# Side-chain substitutions in a nanobody against a Paenibacillus DUF3343 protein

The target, a DUF3343 domain-containing protein from Paenibacillus: MEEGEDMESGHANEELVMAFDSTQQALRAEMLMEYVGLDIDTCPTPKEITAGCALSIQFHSDNLEQVKSLVVTEHIEIKGIFCKQGAEYIIISIT

The starting binder, a nanobody (VHH): DVQLVESGGGLVQPGGSLRLSCAASESLSNFKLMAWYRQGPGEQRELVAVILSSGTTSYADSVKGRFTISRDNAKNMVYLLMSNLRPEDTAVYYCNRNNGEPWGQGTQVTVSS

In silico complex, binder last:
């Protein structure tokens, strides 16, 4: 992998993926996260993640604590929060 | 293949502290993520703590506020500082970059009065 292919800007480049087994919960999570002003992007669930819903939510790792708090407070059912590492997606939170 | 060696476990009384260490055979700068997992008697292996290369951390609810994960890229070491230990923290602790093979031998933590 060539260094020139990595457009690094430090910590700000880490994106996390929240996946779901329920489409209802994915849409609810999107609405709640947008309502509280989180900068999110909806995306197709990566093939590497086994989940029941084809919709996932991307968000920056700096917001992880706020997202986890929202999931707990609002009782959002998620499959998990994943971090991409190479070709793999590694679960880092189930809450 | 990355080899992982866990150490620092032992027998401790409730309320005590331990610091676990994880030595990696490969530079930690090669990984965006390192984590600690544990497996208690008769239980499945569970995620305990995660540290990203950015320094962002995540903890299981059962250990939040008591455990601290950290990394030292220069020494290729990952640490888990465990405070206010409880009997339910009794487990074999493992470090890894994912919840899959290969696993090290782990380090036993036993919290008992």
């Amino acid at each position: 992998m060539e260094e020139g292919e990595d457009m690094e800007s430090g910590h700000a480049n880490e994106e996390l993926v929240m996946a779901f087994d329920s489409t209802q919960q994915a849409l609810r999570a999107e609405m709640l996260m947008e309502y509280v002003g989180l900068d999110i992007d909806t995306c197709p669930t990566p093939k590497e993640i086994t989940a029941g819903c084809a919709l996932s939510i991307q968000f920056h790792s700096d917001n992880l604590e706020q997202v986890k708090s929202l999931v707990v407070t609002e009782h959002i059912e998620i499959k998990g929060i994943f971090c991409k590492q190479g070709a793999e997606y590694i679960i880092i939170s189930i809450t | 293949d990355v080899q992982l060696v866990e150490s620092g476990g032992g027998l401790v009384q409730p309320g005590g502290s331990l610091r676990l260490s994880c030595a990696a055979s490969e530079s930690l700068s090669n990984f965006k993520l390192m984590a600690w997992y544990r497996q208690g008697p008769g239980e499945q292996r569970e995620l305990v703590a995660v540290i990203l290369s950015s320094g962002t951390t995540s903890y299981a609810d059962s250990v939040k506020g008591r455990f601290t994960i950290s990394r030292d890229n220069a020494k290729n070491m990952v640490y888990l500082l465990m405070s206010n230990l409880r009997p339910e923290d009794t487990a074999v602790y493992y470090c890894n970059r994912n919840n899959g093979e290969p696993w090290g031998q782990g380090t036993q933590v036993t919290v008992s009065s």

The site combined target strand residues, notably Gln85, Glu88, Ile90 and Ile92, with a helix carrying Leu64 and Lys68. The starting binder covered the isoleucines with Leu33, Leu47, Val50 and Asn98 and made hydrogen bonds around them. Numbering is sequential along each chain and follows no antibody scheme.

Nothing here was measured: the structures were predicted, and each outcome came from comparing computed interfaces. Each candidate was built on, and judged against, the best design up to that point, called the parent.

## 1. Ser58 to Ala

Ser58, in the binder's CDR2, hydrogen-bonded to target Lys68 and to the backbone of target Ile92. Replacing it with Ala was strongly disfavored by the calculation, and no reliable binding mode emerged. Ala is Ser without the hydroxyl, so that group probably helped anchor this pose.

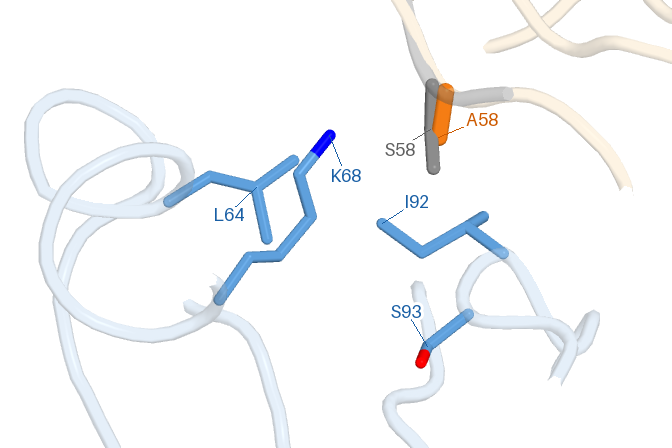
Binder Ser58 to Ala beside target Leu64, Lys68 and Ile92, with the old side chain gray, the new one orange and target residues blue. In every panel, a dashed line is a polar contact in that particular model; the text follows the consensus of the predictions, so the two can differ.

## 2. Val50 to Leu

This candidate lengthened CDR2's Val50, which rested against target Ile92, to Leu. The calculation disfavored it heavily and could not place the binder with confidence. Both residues are hydrophobic, which suggests that the problem was Leu's size or shape.

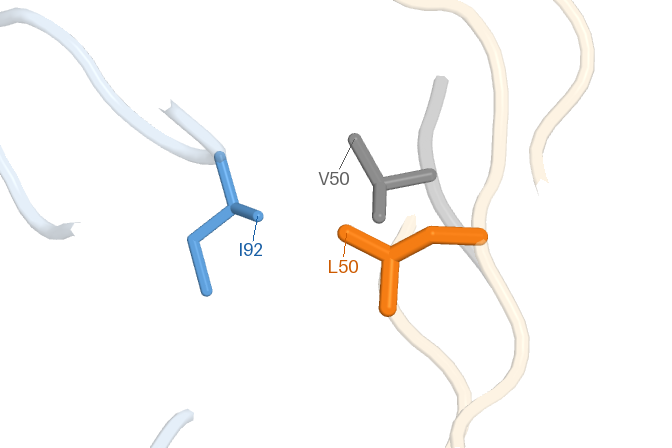
Binder Val50 to Leu next to target Ile92.

## 3. Tyr59 to Trp and Asn98 to Tyr

CDR2's Tyr59, which only grazed target Lys68, became Trp. CDR3's Asn98, which hydrogen-bonded to target Glu88 and lay against Ile90, became Tyr. The pair was strongly disfavored, leaving no dependable model of the complex. Asn98 had more contacts to lose, but neither substitution was tested alone.

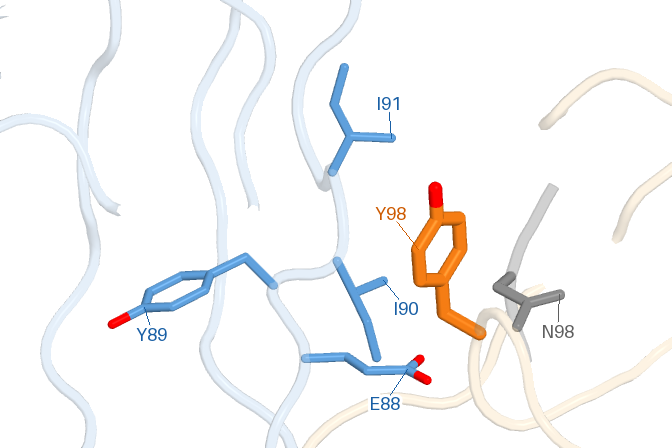
Binder Asn98 to Tyr with target Glu88, Tyr89, Ile90 and Ile91.

## 4. Leu52 to Ile

Leu52 in CDR2, in faint contact with target Leu16, Ser61 and Cys83, was exchanged for its isomer Ile. The calculation was essentially indifferent, and Leu stayed. Ile brushed target Asn13, Leu16 and Ile92, apparently trading one loose fit for another.

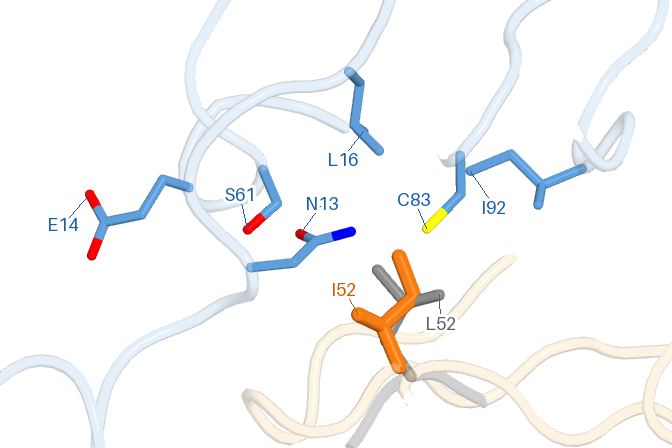
Binder Leu52 to Ile among target Asn13, Leu16, Ser61, Cys83 and Ile92.

## 5. Lys32 to Glu and Val50 to Asp

Glu replaced CDR1's Lys32, whose backbone hydrogen-bonded to target Gln85, while Asp replaced binder Val50 over target Ile92. This candidate was disfavored by a wide margin and had no settled pose. Burying a carboxylate against isoleucine is generally costly, though the charge reversal at position 32 may also have mattered.

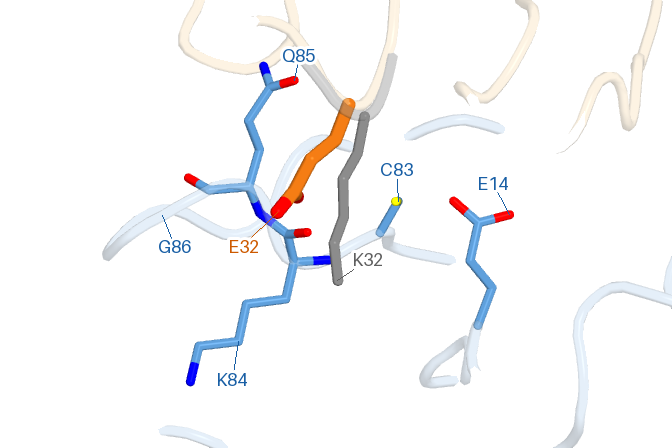
Binder Lys32 to Glu, overlaid on the parent's pose, near target Glu14, Cys83, Lys84 and Gln85.

## 6. Leu33 to Phe

Leu33 in CDR1 met target Ile90 with its side chain and hydrogen-bonded to Gln85 through its backbone. The calculation strongly disfavored Phe here, and the binder's placement became uncertain. The rigid ring was plausibly too bulky for the space over the target's strands.

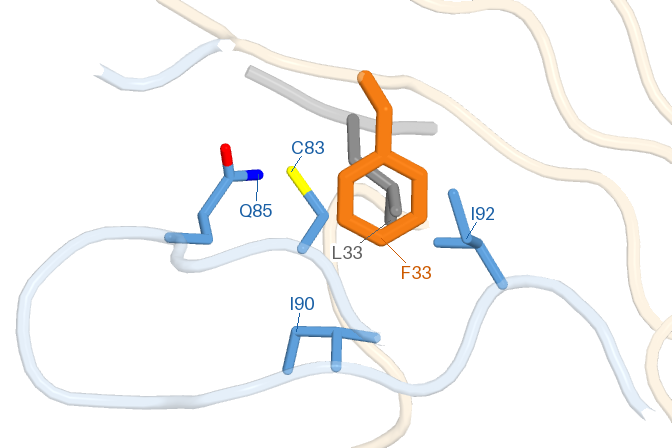
Binder Leu33 to Phe with target Cys83, Gln85, Ile90 and Ile92.

## 7. Leu33 to Thr

The same binder Leu33, in contact with target Ile90 and Gln85, was changed to the smaller, polar Thr. It too was heavily disfavored, with no trustworthy pose to inspect. One reading is that a hydroxyl was poorly suited to this hydrophobic patch.

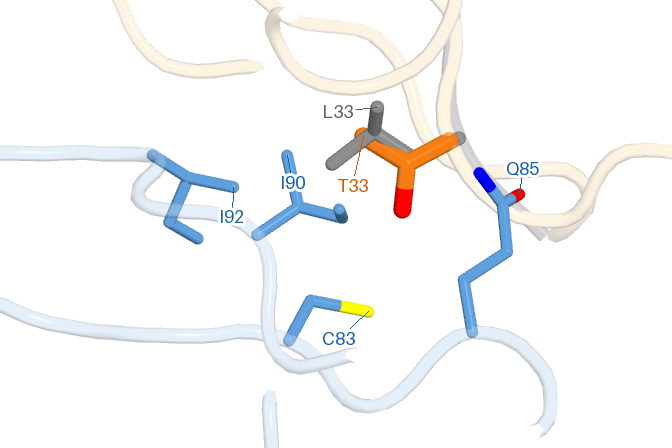
Binder Leu33 to Thr, overlaid on the parent's pose, with target Cys83, Gln85, Ile90 and Ile92.

## 8. Leu33 to Tyr

Tyr was next to replace binder Leu33 against target Ile90. The calculation sharply disfavored the substitution and gave no convincing complex. Tyr combines a large ring with a hydroxyl, so both crowding and polarity could have contributed.

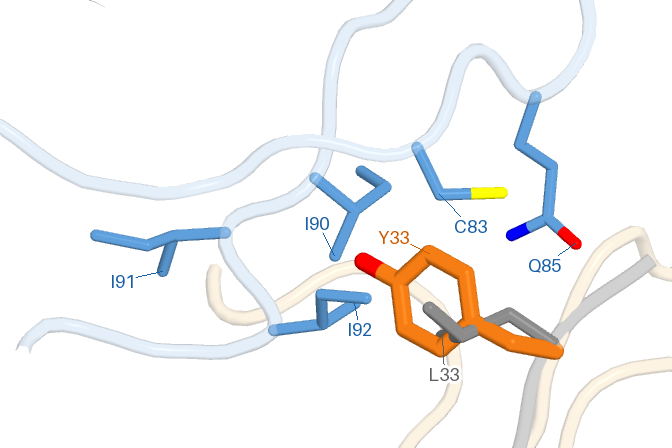
Binder Leu33 to Tyr, overlaid on the parent's pose, near target Cys83, Gln85, Ile90 and Ile92.

## 9. Leu33 to Phe and Ser58 to Gly

This candidate put Phe at binder Leu33, the partner of target Ile90 and Gln85, and Gly at binder Ser58, the partner of target Lys68 and Ile92. It was disfavored, so the starting design remained the parent.

The binder adopted a different pose, with Phe33 against target Asn13, Glu14, Ser61 and Cys83, and Gly58 skimming target Ile90, Ile91 and Ile92. The setback was smaller than with Phe alone, but since the ring had moved elsewhere, this did not show that it could fit the original spot.

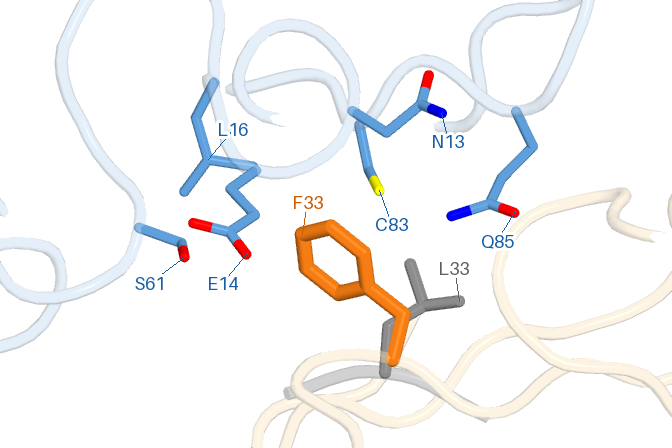
Binder Leu33 to Phe, with the parent overlaid on the candidate's pose, among target Asn13, Glu14, Ser61 and Cys83.

## 10. Ser54 to Leu

Ser54 in CDR2 scarcely reached target Ser61. Changing it to Leu was neither favored nor disfavored, and the parent was kept. Leu leaned on target Glu14 and hydrogen-bonded to it through the binder's backbone. The contacts do not explain why this brought no benefit.

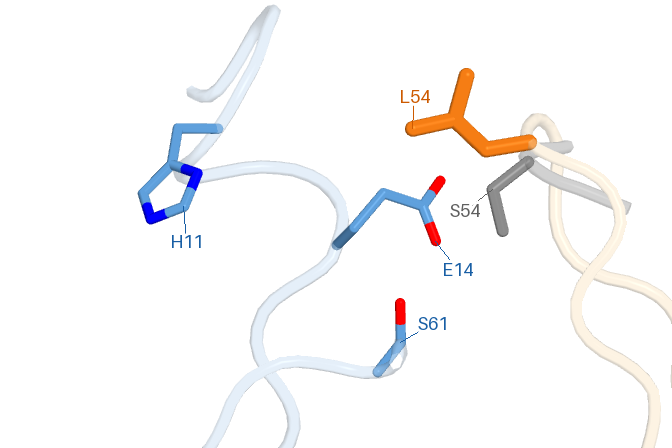
Binder Ser54 to Leu near target His11, Glu14 and Ser61.

## 11. Ser58 to Leu and Asn98 to Lys

Binder Ser58, bonded to target Lys68 and Ile92, became Leu, and binder Asn98, beside target Glu88 and Ile90, became Lys. Together they were strongly disfavored, and no pose could be trusted. Removing the hydroxyl at position 58 is a plausible cause, given the Ala result, although Lys98 may share the blame.

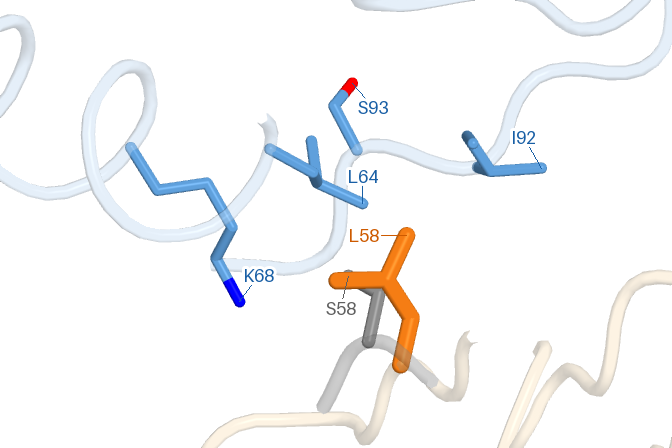
Binder Ser58 to Leu with target Leu64, Lys68, Ile92 and Ser93.

## 12. Ser54 to Trp

Binder Ser54, with its marginal contact to target Ser61, was now replaced by Trp. The calculation favored this candidate, and it became the parent.

Trp54 lay against target Glu14 and Ser61 and hydrogen-bonded to Ser61. An indole offers a broad face and a hydrogen-bond donor, which may be why it helped where Leu had not. Elsewhere, binder Lys32 gained hydrogen bonds to the target backbone at Asn13 and Lys84, and framework Lys64 formed a salt bridge with target Glu65. Binder Thr56 lost its contact with target Leu64.

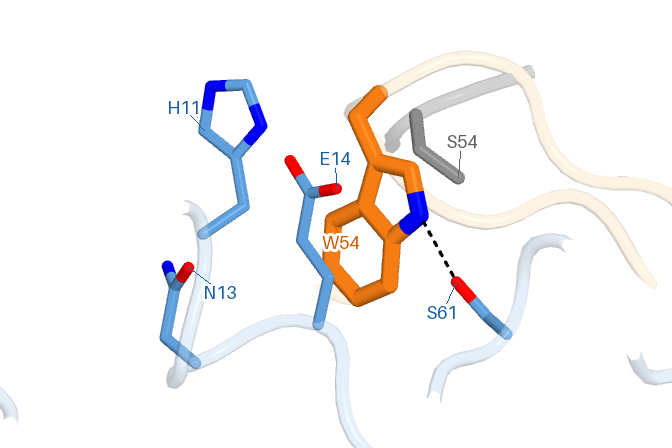
Binder Ser54 to Trp near target His11, Asn13, Glu14 and Ser61.

## 13. Lys32 to Arg

In the new parent, binder Lys32 hydrogen-bonded to the target backbone at Asn13 and Lys84, touched Cys83, and held Gln85 through its own backbone. Arg in its place was favored and carried forward.

Arg32 preserved those hydrogen bonds and rested on target Asn13 instead of Cys83. Its flat guanidinium group keeps the positive charge while spreading its donors more widely, which probably suited the target's backbone carbonyls.

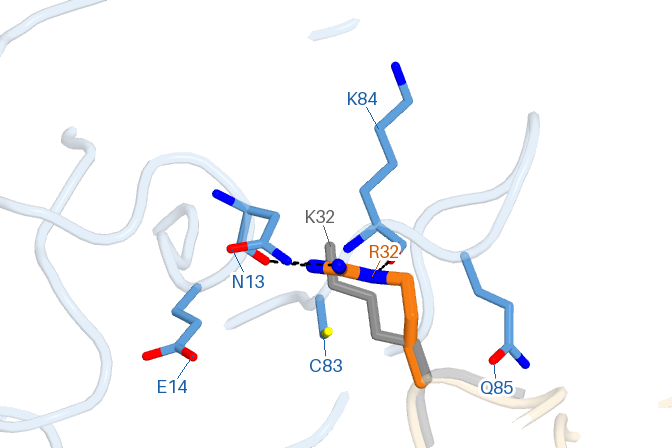
Binder Lys32 to Arg among target Asn13, Cys83, Lys84 and Gln85.

## 14. Leu33 to Val

Binder Leu33, now against target Cys83 and Ile90 and still backbone-bonded to Gln85, was shortened to Val. Favored by the calculation, this substitution joined Trp54 and Arg32 in the parent.

Val33 kept those contacts and added target Ile92, which binder Leu52 now also pressed against. A compact nonpolar side chain may have let the surfaces settle closer. Thr has nearly the same shape, so its poor showing points to polarity, with the caveat that it was tested in an earlier parent.

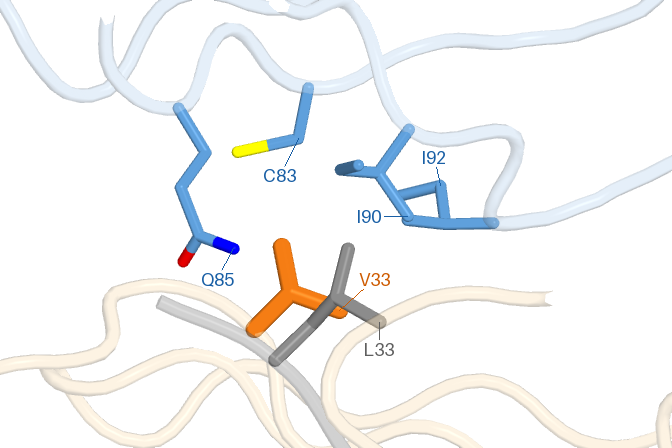
Binder Leu33 to Val with target Cys83, Gln85, Ile90 and Ile92.

## 15. Ser29 to Ile

Ser29 in CDR1, which made only a glancing contact with target Met7, became Ile. The calculation showed no real preference, so Ser was retained. Ile found no consistent partner, while binder Arg32 shifted its packing from target Asn13 to Gln85. Position 29 seemed too peripheral for extra hydrophobic surface to help.

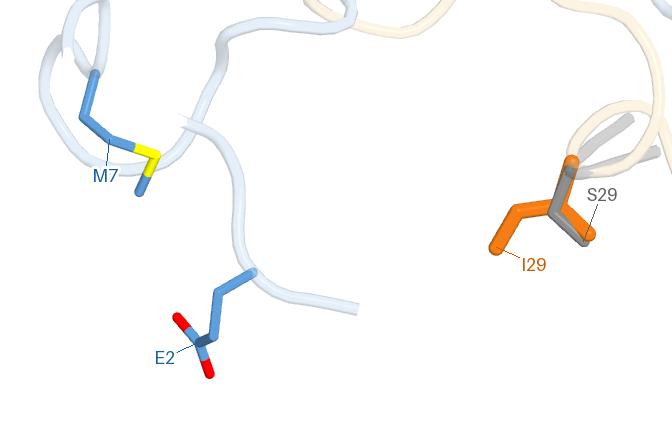
Binder Ser29 to Ile with target Glu2 and Met7.

## 16. Thr56 to Val and Ser58 to Thr

In CDR2, Thr56, by now resting on target Ser61, became Val, and Ser58, bonded to target Lys68 and the Ile92 backbone, became Thr. The calculation favored the pair, and both entered the parent.

Val56 stayed on target Ser61. Thr58 kept the bond to target Lys68, gave up the one to Ile92 and packed against Leu64. Binder Arg32 gained packing with target Gln85, as did Trp54 with target Cys83, and a backbone bond to Gln85 passed from binder Val33 to Asn30. Keeping a hydroxyl while adding a methyl at position 58 is an appealing explanation, but the credit cannot be divided between the substitutions.

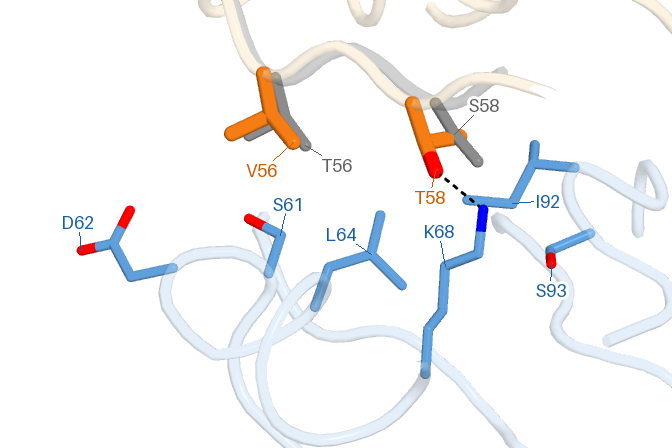
Binder Thr56 to Val and Ser58 to Thr near target Ser61, Leu64, Lys68 and Ile92.

## 17. Arg32 to His

His replaced binder Arg32, which bonded to the target backbone at Asn13 and Lys84 and lay along Asn13, Cys83 and Gln85. The substitution was disfavored and dropped.

His32 kept the Lys84 bond and the Gln85 contacts but lost Asn13 and Cys83. Binder Leu52 also came away from target Ile92, and Trp54 from Cys83. The shorter, mostly neutral ring probably could not span the same gap.

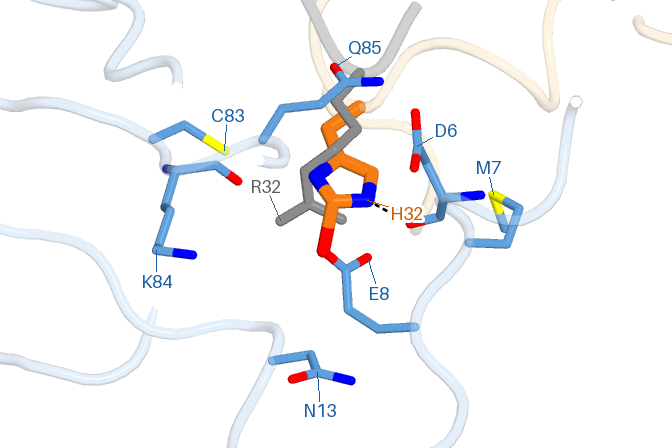
Binder Arg32 to His among target Asn13, Cys83, Lys84 and Gln85.

## 18. Arg32 to Leu

Binder Arg32, bridging target Asn13 and Lys84, was changed to Leu. The calculation strongly disfavored it and found no reliable pose, so Arg stayed. Leu's side chain has neither a charge nor a donor, and presumably could not maintain even the partial attachment that His had.

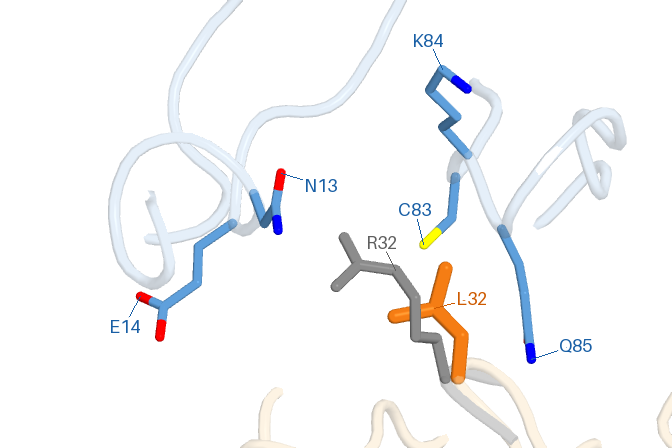
Binder Arg32 to Leu, overlaid on the parent's pose, near target Asn13, Cys83, Lys84 and Gln85.

## The resulting design and what the target wants

Candidate 16 was the best overall and was strongly favored over the starting design. It carried Lys32 to Arg, Leu33 to Val, Ser54 to Trp, Thr56 to Val and Ser58 to Thr, and its interface was predicted with confidence.

Its sequence: DVQLVESGGGLVQPGGSLRLSCAASESLSNFRVMAWYRQGPGEQRELVAVILSWGVTTYADSVKGRFTISRDNAKNMVYLLMSNLRPEDTAVYYCNRNNGEPWGQGTQVTVSS

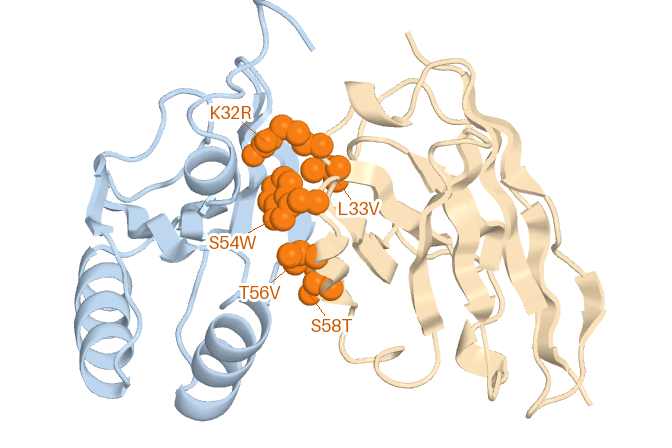
The whole final complex, with the target pale blue, the binder pale orange and the side chains that differ from the start as orange spheres.

The predictions favored a close aliphatic cover over target Ile90 and Ile92, supplied by binder Val33, Leu47, Val50 and Leu52. Of the residues tried, Val did best at both 33 and 50.

Around that core, they favored a long, positively charged donor at binder position 32 to reach the target backbone at Asn13 and Lys84, and Trp at 54 against target Glu14, Ser61 and Cys83. Position 58 did best with a small hydroxyl-bearing residue facing target Lys68, with Thr tested only alongside Val56. Binder Asn98 added packing against target Ile90. Binder Lys64 and Arg97 formed modelled salt bridges with target Glu65 and Glu88, though neither was varied.

The predictions argued against aromatic or polar residues at binder position 33, extra length at 50, loss of the hydroxyl at 58, and shorter, uncharged residues at 32. Acidic residues at 32 and 50 and replacements of Asn98 also deserve caution, although they were disfavored only as parts of pairs.